# A nanobody against D,D-heptose 1,7-bisphosphate phosphatase

The nanobody covers a patch of bacterial D,D-heptose 1,7-bisphosphate phosphatase where a charged helix lies beside the exposed edge of a strand. Its first two binding loops, CDR1 and CDR2, join framework residues in facing the helix, while the long CDR3 runs along the strand.

Target sequence: MKRKAIFLDRDGTINPDPGYISNSDDFNLFDGVAESLAAIKKAGYLLILISNQSGIARKLITPEALDKIHEKLQKLLKPYDAEFDAIYFCPHHPDFPYEGITDCNCRKPKPGMILQAIKDWGIDPSLSYMAGDRDSDIKAGIKSSVEPVLISKSPSEKYPETRHFQNMQDFVKWLLSGTL

Starting nanobody: EVQLVESGGGLVQPGGSLRLSCAASGFTGSVITDEWVRQAPGKGLEWVSEIHVATDTIKYPQSVRGRFTISRDNAKNTLYLQMNSLRPEDTAVYYCAKFIFEITDDDFGILIPVRGQGTLVTVSS

Folding the sequences together gives this model.
């Protein structure tokens, strides 16, 4: 039986986005996010993080610092039994070569990380959602045949038909009260 | 496929000691952290020790500091938790866990938490 997943952006979706977070002490979740993720997992969804981390290519954050931020994320979620099942991140940026690469397949809006997770976990994209706060998240969802969900203060001007919620709690209320 | 198997749990009186073992098997990517976590009845998961592999940094929460000691034997691919001065509130299922890093053919990173099946520790007079 194929599995269902919620794919999630990190910065601006589950935590405040001050630009580039380089110290794990500065990483914190939005209020209510841990509980929302716990409810998602309890409903049988895989939780998969899909993030662009171009700060690596731009030399604004070290790989070691990023590891510590991801460790803190999971530590914050562990008491809620809400840990991500996997974390996918892209270190590339088109203007800053990293390991000789500027044109990758993984940086959102390209669907490479989502497609890899679908393969790795046996995910049915038609039962799954890609939630994020930017148009690049919406487009990555579309390109991977996963329904995009925008979590932001305002709807997308470019993709006005995208399902939209102001916060994670409203998204989860809709998700769990729907036709499931 | 990575498998983690805990052993060494059981019934012990308050003030007693137990040593837990976690045998890892299968191929793994790079290990970021090795840790022990526990779940008391009706409660969420609580971390109780960790080793950050690259720096050999060991951390404990206040609830177990001075009583629990994490260690590893890389030759045997085994993680240990020495638990001394056990208290009734230490009663829980104890899990070993690893946070594993992999790089794909397209050079993006994947982080995967892996956790064993757990071993029950009961501290009761």
């Amino acid at each position: 039986m194929k599995r269902k997943a919620i794919f999630l952006d990190r910065d601006g979706t589950i935590n405040p986005d001050p630009g580039y977070i380089s110290n794990s002490d500065d990483f914190n979740l939005f209020d209510g996010v841990a509980e929302s993720l716990a409810a998602i997992k309890k409903a049988g969804y895989l939780l998969i993080l899909i993030s662009n981390q171009s700060g690596i290519a731009r030399k604004l954050i070290t790989p070691e610092a990023l590891d510590k931020i991801h460790e803190k994320l999971q530590k914050l979620l562990k008491p809620y039994d809400a840990e991500f099942d996997a974390i996918y991140f892209c270190p590339h940026h088109p203007d800053f070569p990293y390991e000789g690469i500027t044109d990758c397949n993984c940086r959102k809006p390209k669907p490479g990380m989502i497609l890899q997770a679908i393969k790795d976990w046996g995910i049915d994209p038609s039962l799954s959602y890609m939630a994020g706060d930017r148009d690049s998240d919406i487009k990555a969802g579309i390109k991977s045949s996963v329904e995009p969900v925008l979590i932001s203060k305002s709807p997308s001007e470019k993709y006005p038909e995208t399902r939209h919620f102001q916060n994670m709690q409203d998204f989860v209320k809709w998700l769990l009260s729907g036709t499931l | 496929e990575v498998q983690l198997v805990e052993s060494g749990g059981g019934l012990v009186q308050p003030g007693g000691s137990l040593r837990l073992s976690c045998a890892a098997s299968g191929f793994t990517g790079s290990v970021i952290t090795d840790e022990w976590v526990r779940q008391a009845p009706g409660k969420g998961l609580e971390w109780v020790s960790e080793i950050h592999v690259a720096t050999d940094t060991i951390k404990y929460p206040q609830s177990v500091r001075g009583r629990f000691t994490i260690s590893r034997d890389n030759a045997k691919n085994t993680l240990y938790l020495q638990m001394n001065s056990l208290r009734p509130e230490d009663t829980a299922v104890y899990y070993c866990a690893k946070f594993i890093f992999e790089i794909t053919d397209d050079d993006f990173g994947i982080l995967i938490p892996v956790r064993g099946q757990g071993t029950l520790v009961t501290v009761s007079s």

All structures here are generated by a model, and their binding outcomes are predictions rather than measurements. Residues are numbered sequentially along each chain, not by an antibody scheme. Each round makes replacements in the nanobody and compares the variant with the running best.

## CDR3 and the strand edge

Round 1 makes p.Asp107Gly, removing an aspartate that rests against Ile101 in a target loop. The modelled interface improves, and the variant becomes the running best. Glycine only grazes the target's Pro91, His92 and Ile101, so the gain may come from backbone freedom or from shedding a charge that had no partner.

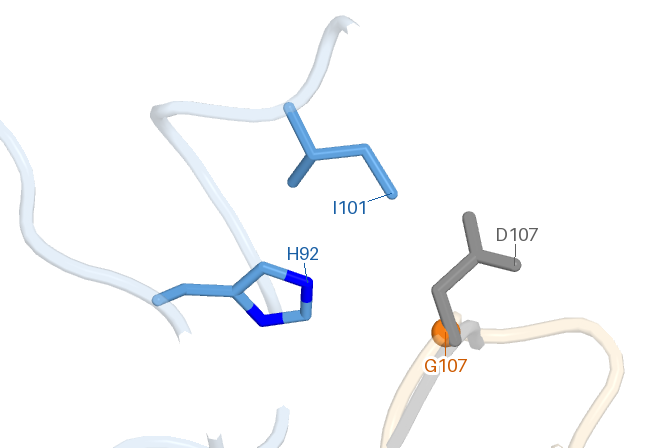
The p.Asp107Gly site near target His92 and Ile101, with the old residue in gray, the new in orange and the target's in blue. Throughout, dashed lines are the polar contacts of just the one model drawn; the description keeps to bonds found in a majority of the models.

Round 2 combines p.Phe108Leu and p.Ile112His. The phenylalanine nestles among target Tyr88, Cys106, Met113 and Gln116, while the isoleucine just brushes target Asp85. The pair is predicted to be strongly deleterious and is discarded. The model cannot place this variant reliably. Leucine may underfill the space the ring occupied, but neither replacement can be blamed alone.

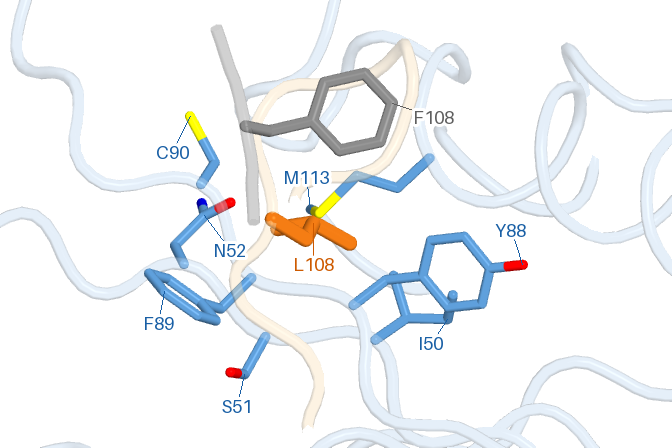
The p.Phe108Leu replacement laid onto the earlier pose, among target residues including Tyr88, Phe89 and Met113.

Round 3 tests p.Leu111Ser. The leucine lies against target His70, Ile87 and Phe89, and its backbone hydrogen-bonds to that of Ile87. By the model, the variant is far less likely to bind, so leucine stays. Serine keeps the backbone bond but loses the packing, suggesting that this position needs a side chain long enough to reach its neighbours.

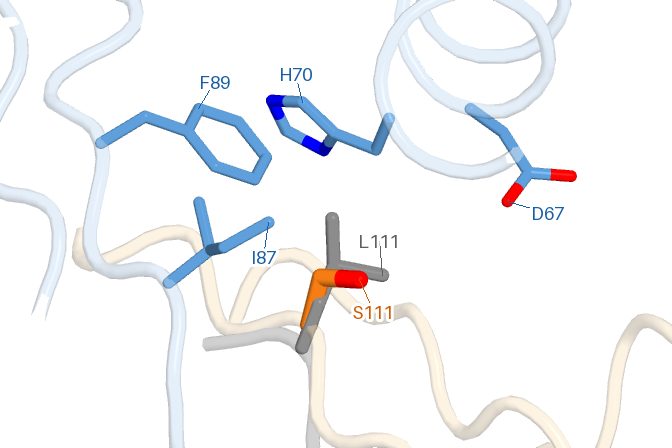
The p.Leu111Ser site with target Asp67, His70, Ile87 and Phe89.

## CDR1 and the helix

Round 4 introduces p.Ile32His where isoleucine touches Asp67 and Glu71 of the target helix. The replacement is predicted to be neutral and is not kept. Histidine contacts Asp67 and hydrogen-bonds to it, while the binder's Thr33 gains a hydrogen bond to target Glu71. These bonds may offset the lost packing against that glutamate.

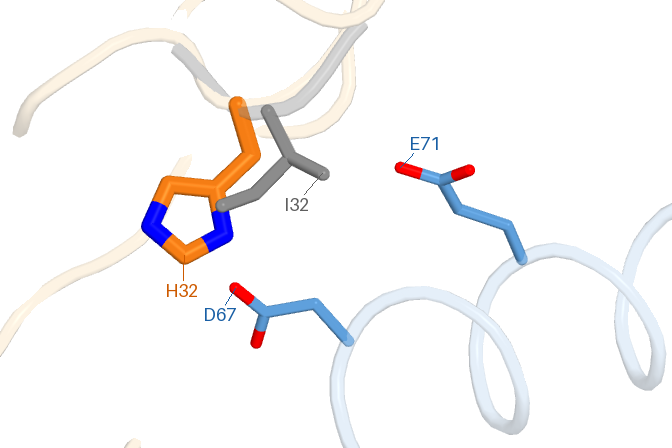
The p.Ile32His site beside target Asp67 and Glu71.

Round 5 replaces the same isoleucine, against the same acidic residues, through p.Ile32Lys. This is expected to hurt, and the running best is unchanged. Lysine lies against target Asp67 and forms a salt bridge with it, but does not touch Glu71. The charge pair apparently fails to repay the lost contact, perhaps because a flexible, charged side chain is costly to immobilize and strip of water.

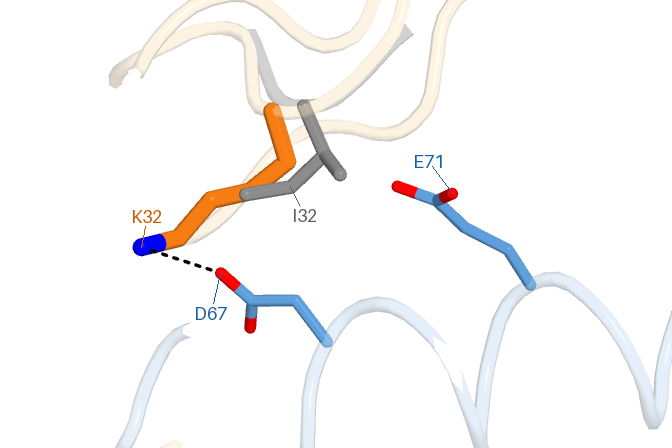
The p.Ile32Lys site beside target Asp67 and Glu71.

## Across the helix and strand

Round 6 joins p.Phe99Ser with p.Gly107Glu in CDR3. The phenylalanine spans target His70, Glu71 and Gln74 in the helix and Ile87 in the strand; the glycine skims target Pro91, His92 and Ile101. The modelled interface deteriorates sharply, and both are dropped. No dependable binding arrangement emerges. Losing the bridging ring could be responsible, as could returning an acid to position 107.

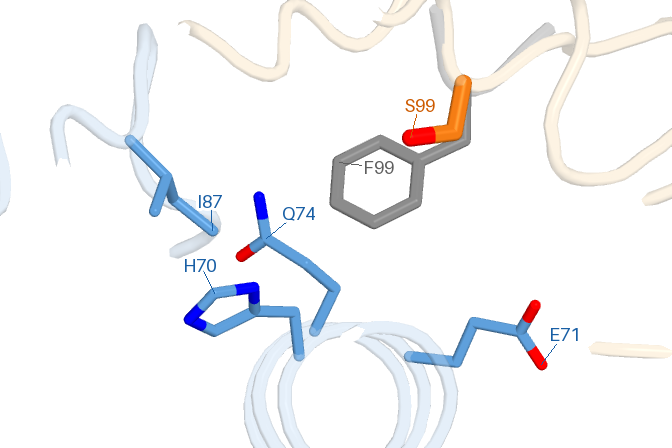
The p.Phe99Ser site with target His70, Glu71, Gln74 and Ile87.

Round 7 makes p.Ile110Tyr and p.Pro113Tyr, at CDR3 residues that contact target Tyr88 and Asp85, respectively. Together they are expected to hurt greatly, and neither is retained. The variant's placement is uncertain, so no contacts explain the result. Either ring might crowd the interface, and removing proline might loosen the loop.

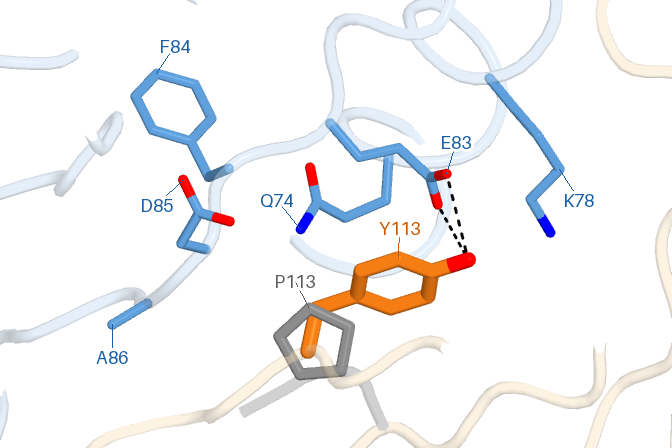
The p.Pro113Tyr site amid target residues including Lys78, Glu83 and Asp85.

Round 8 pairs p.Glu50Arg in CDR2 with p.Gly109Gln in CDR3. The glutamate forms a salt bridge with target Lys75 but sits near the like-charged Glu71; the glycine shares a backbone hydrogen bond with target Phe89. The variant is much less likely to bind, by the model, and is set aside. It has no trustworthy modelled position. Arginine might repel Lys75, or a side chain at 109 might disturb the loop, and this round cannot separate the two.

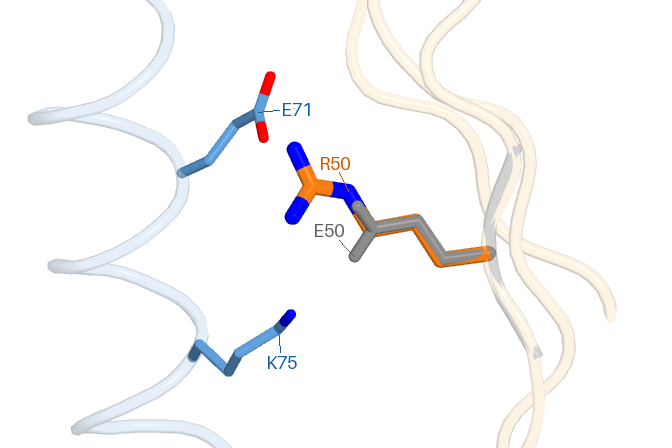
The p.Glu50Arg replacement laid onto the earlier pose, with target Glu71 and Lys75.

## Around the strand's aromatic residues

Round 9 tries p.Phe101Leu, at a CDR3 ring that leans on target Phe89. The replacement is predicted to be beneficial and joins the running best. Leucine touches the same partner, so the contacts do not explain the gain. A smaller hydrophobic side chain may simply fit more comfortably.

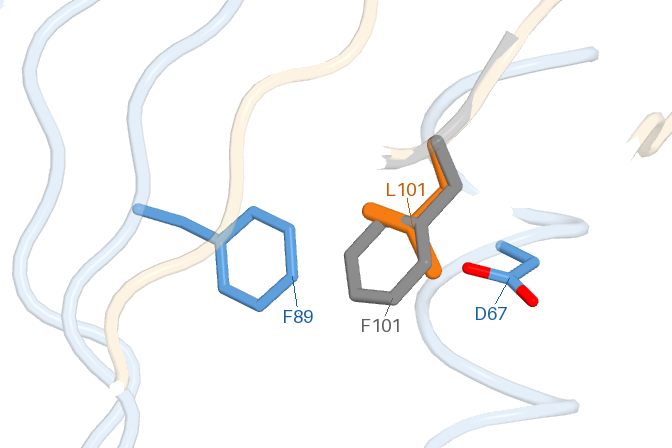
The p.Phe101Leu site with target Asp67 and Phe89.

Round 10 makes p.Leu111Pro, returning to the leucine that meets target His70, Ile87 and Phe89 and pairs with the Ile87 backbone. The modelled interface deteriorates severely, and leucine remains. The model finds no convincing way to dock the variant. Proline lacks an amide hydrogen and restricts the backbone, so it probably disrupts the pairing as well as the packing.

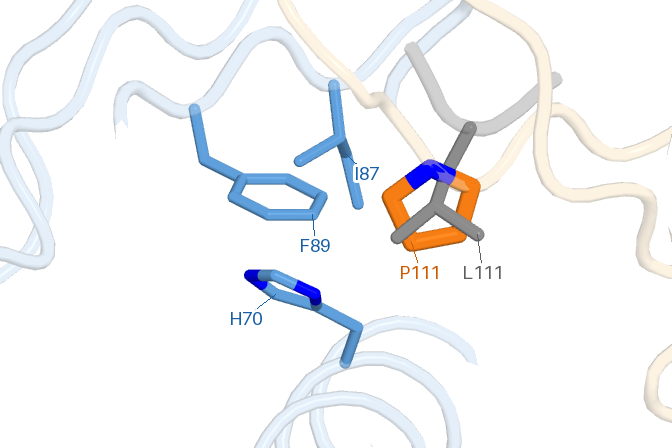
The p.Leu111Pro replacement laid onto the earlier pose, with target His70, Ile87 and Phe89.

Round 11 examines p.Ile110Phe, where isoleucine sits against target Tyr88. It is predicted to be highly deleterious and is not carried forward. Phenylalanine still touches Tyr88, leaving no lost contact to account for the result. As with tyrosine in round 7, an aromatic ring may be too bulky, or may support the extended backbone less well than a β-branched residue.

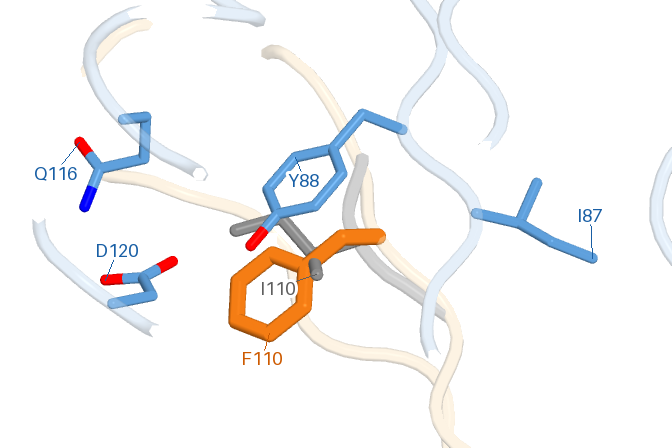
The p.Ile110Phe site with target Ile87, Tyr88, Gln116 and Asp120.

## CDR2 and the helix's charges

Round 12 combines p.His52Arg in CDR2 with p.Ile112Thr in CDR3. The histidine rests on target Lys68 and hydrogen-bonds to Glu71; the isoleucine lightly touches target Asp85 and Ala86. The variant is more likely to bind, by the model, and becomes the running best. Arginine forms salt bridges with target Glu64 and Glu71, although it also lies against the positive Lys68. Threonine only brushes Asp85. The salt bridges are a plausible cause, but neither replacement is tested alone.

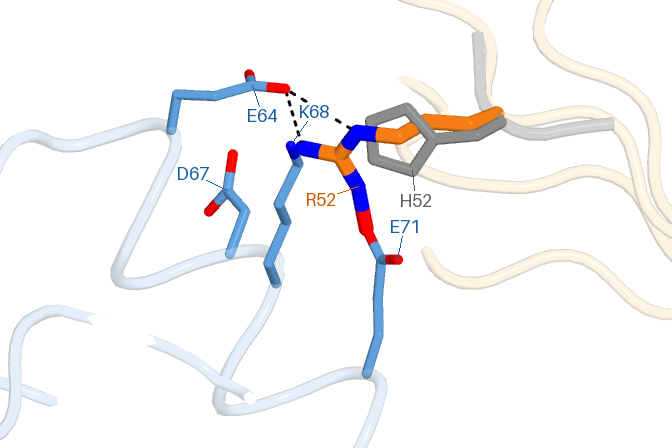
The p.His52Arg site with target Glu64, Asp67, Lys68 and Glu71.

## CDR3 between helix and strand

Round 13 applies p.Leu111Gln to the leucine contacting target His70, Ile87 and Phe89. The modelled interface is about as good as before, and leucine is kept. Glutamine preserves the backbone bond to Ile87 and the packing against His70 and Phe89, and adds hydrogen bonds to target Asp67 and His70. These bonds may compensate as it stops packing against Ile87 and the binder's Pro113 loses contact with target Asp85.

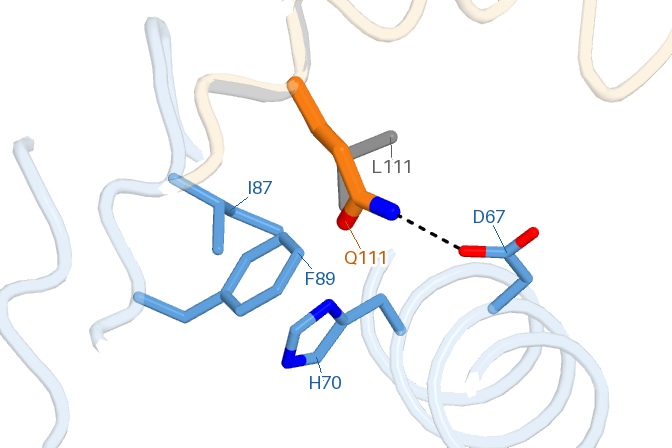
The p.Leu111Gln site with target Asp67, His70, Ile87 and Phe89.

Round 14 tests p.Phe99Tyr on a ring that now touches target His70, Glu71 and Gln74. It is expected neither to help nor to hurt, and is not adopted. Tyrosine keeps the latter two contacts and hydrogen-bonds to target Glu83. Meanwhile, binder Ile32 and Thr33 stop packing against target Glu71, and binder Leu111 against target Phe89. The gain and losses seem to cancel.

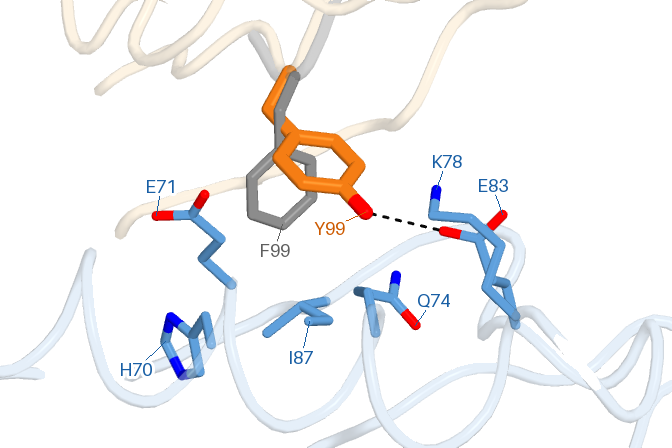
The p.Phe99Tyr site with target residues including His70, Glu71, Gln74 and Glu83.

Round 15 makes p.Gly109Trp, at the glycine whose backbone pairs with target Phe89. The replacement is predicted to be deleterious, so glycine stays. Tryptophan retains that bond and lies against target Pro63, Phe89, Pro91 and Tyr98, while binder Phe99 regains target Ile87. However, binder Ile32 loses target Glu71 and binder Leu101 loses target Phe89. Accommodating the large ring may cost more than its contacts return.

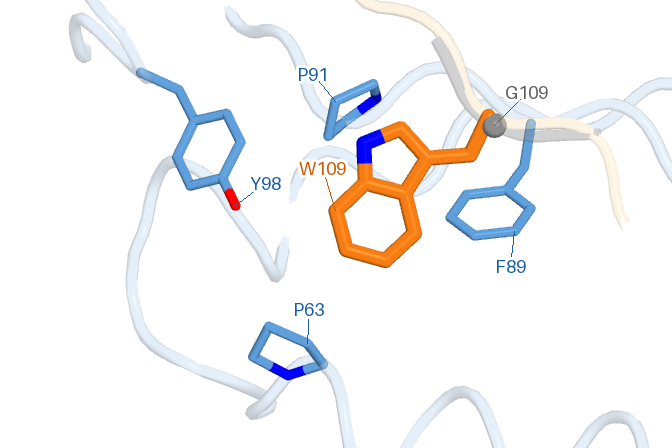
The p.Gly109Trp site with target Pro63, Phe89, Pro91 and Tyr98.

## The whole interface

The best design overall comes from round 12 and carries p.His52Arg, p.Phe101Leu, p.Asp107Gly and p.Ile112Thr. By the model, it is far more likely to bind than the starting nanobody, and its interface is predicted with confidence.

Final nanobody: EVQLVESGGGLVQPGGSLRLSCAASGFTGSVITDEWVRQAPGKGLEWVSEIRVATDTIKYPQSVRGRFTISRDNAKNTLYLQMNSLRPEDTAVYYCAKFILEITDDGFGILTPVRGQGTLVTVSS

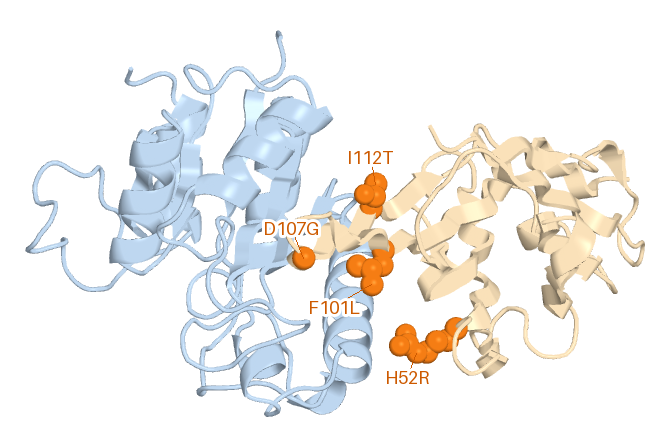
The final complex, with the target pale blue, the binder pale orange and the side chains that differ from the start as orange spheres.

Along the target strand, the predictions favor a CDR3 that pairs through its backbone at positions 109 and 111, flanked by closely fitting side chains. In the binder, that means glycine at 109, isoleucine at 110, and leucine or glutamine at 111, where reach appears to matter more than hydrophobicity. Position 99 accepts phenylalanine or tyrosine, 101 prefers leucine to phenylalanine, and 107 prefers glycine to aspartate. The rings at 99 and 108 look worth keeping, though each is removed only alongside another replacement.

Against the helix, the favored design matches charges: binder Glu35 meets target Lys78, binder Glu50 meets target Lys75, and binder Arg52, introduced together with Thr112, meets target Glu64 and Glu71. Binder position 32 takes isoleucine or histidine. The predictions disfavor lysine at 32, tryptophan at 109, aromatic bulk at 110, and serine or proline at 111. An added salt bridge or a broader contact is not enough in itself, and has to be weighed against the packing it displaces.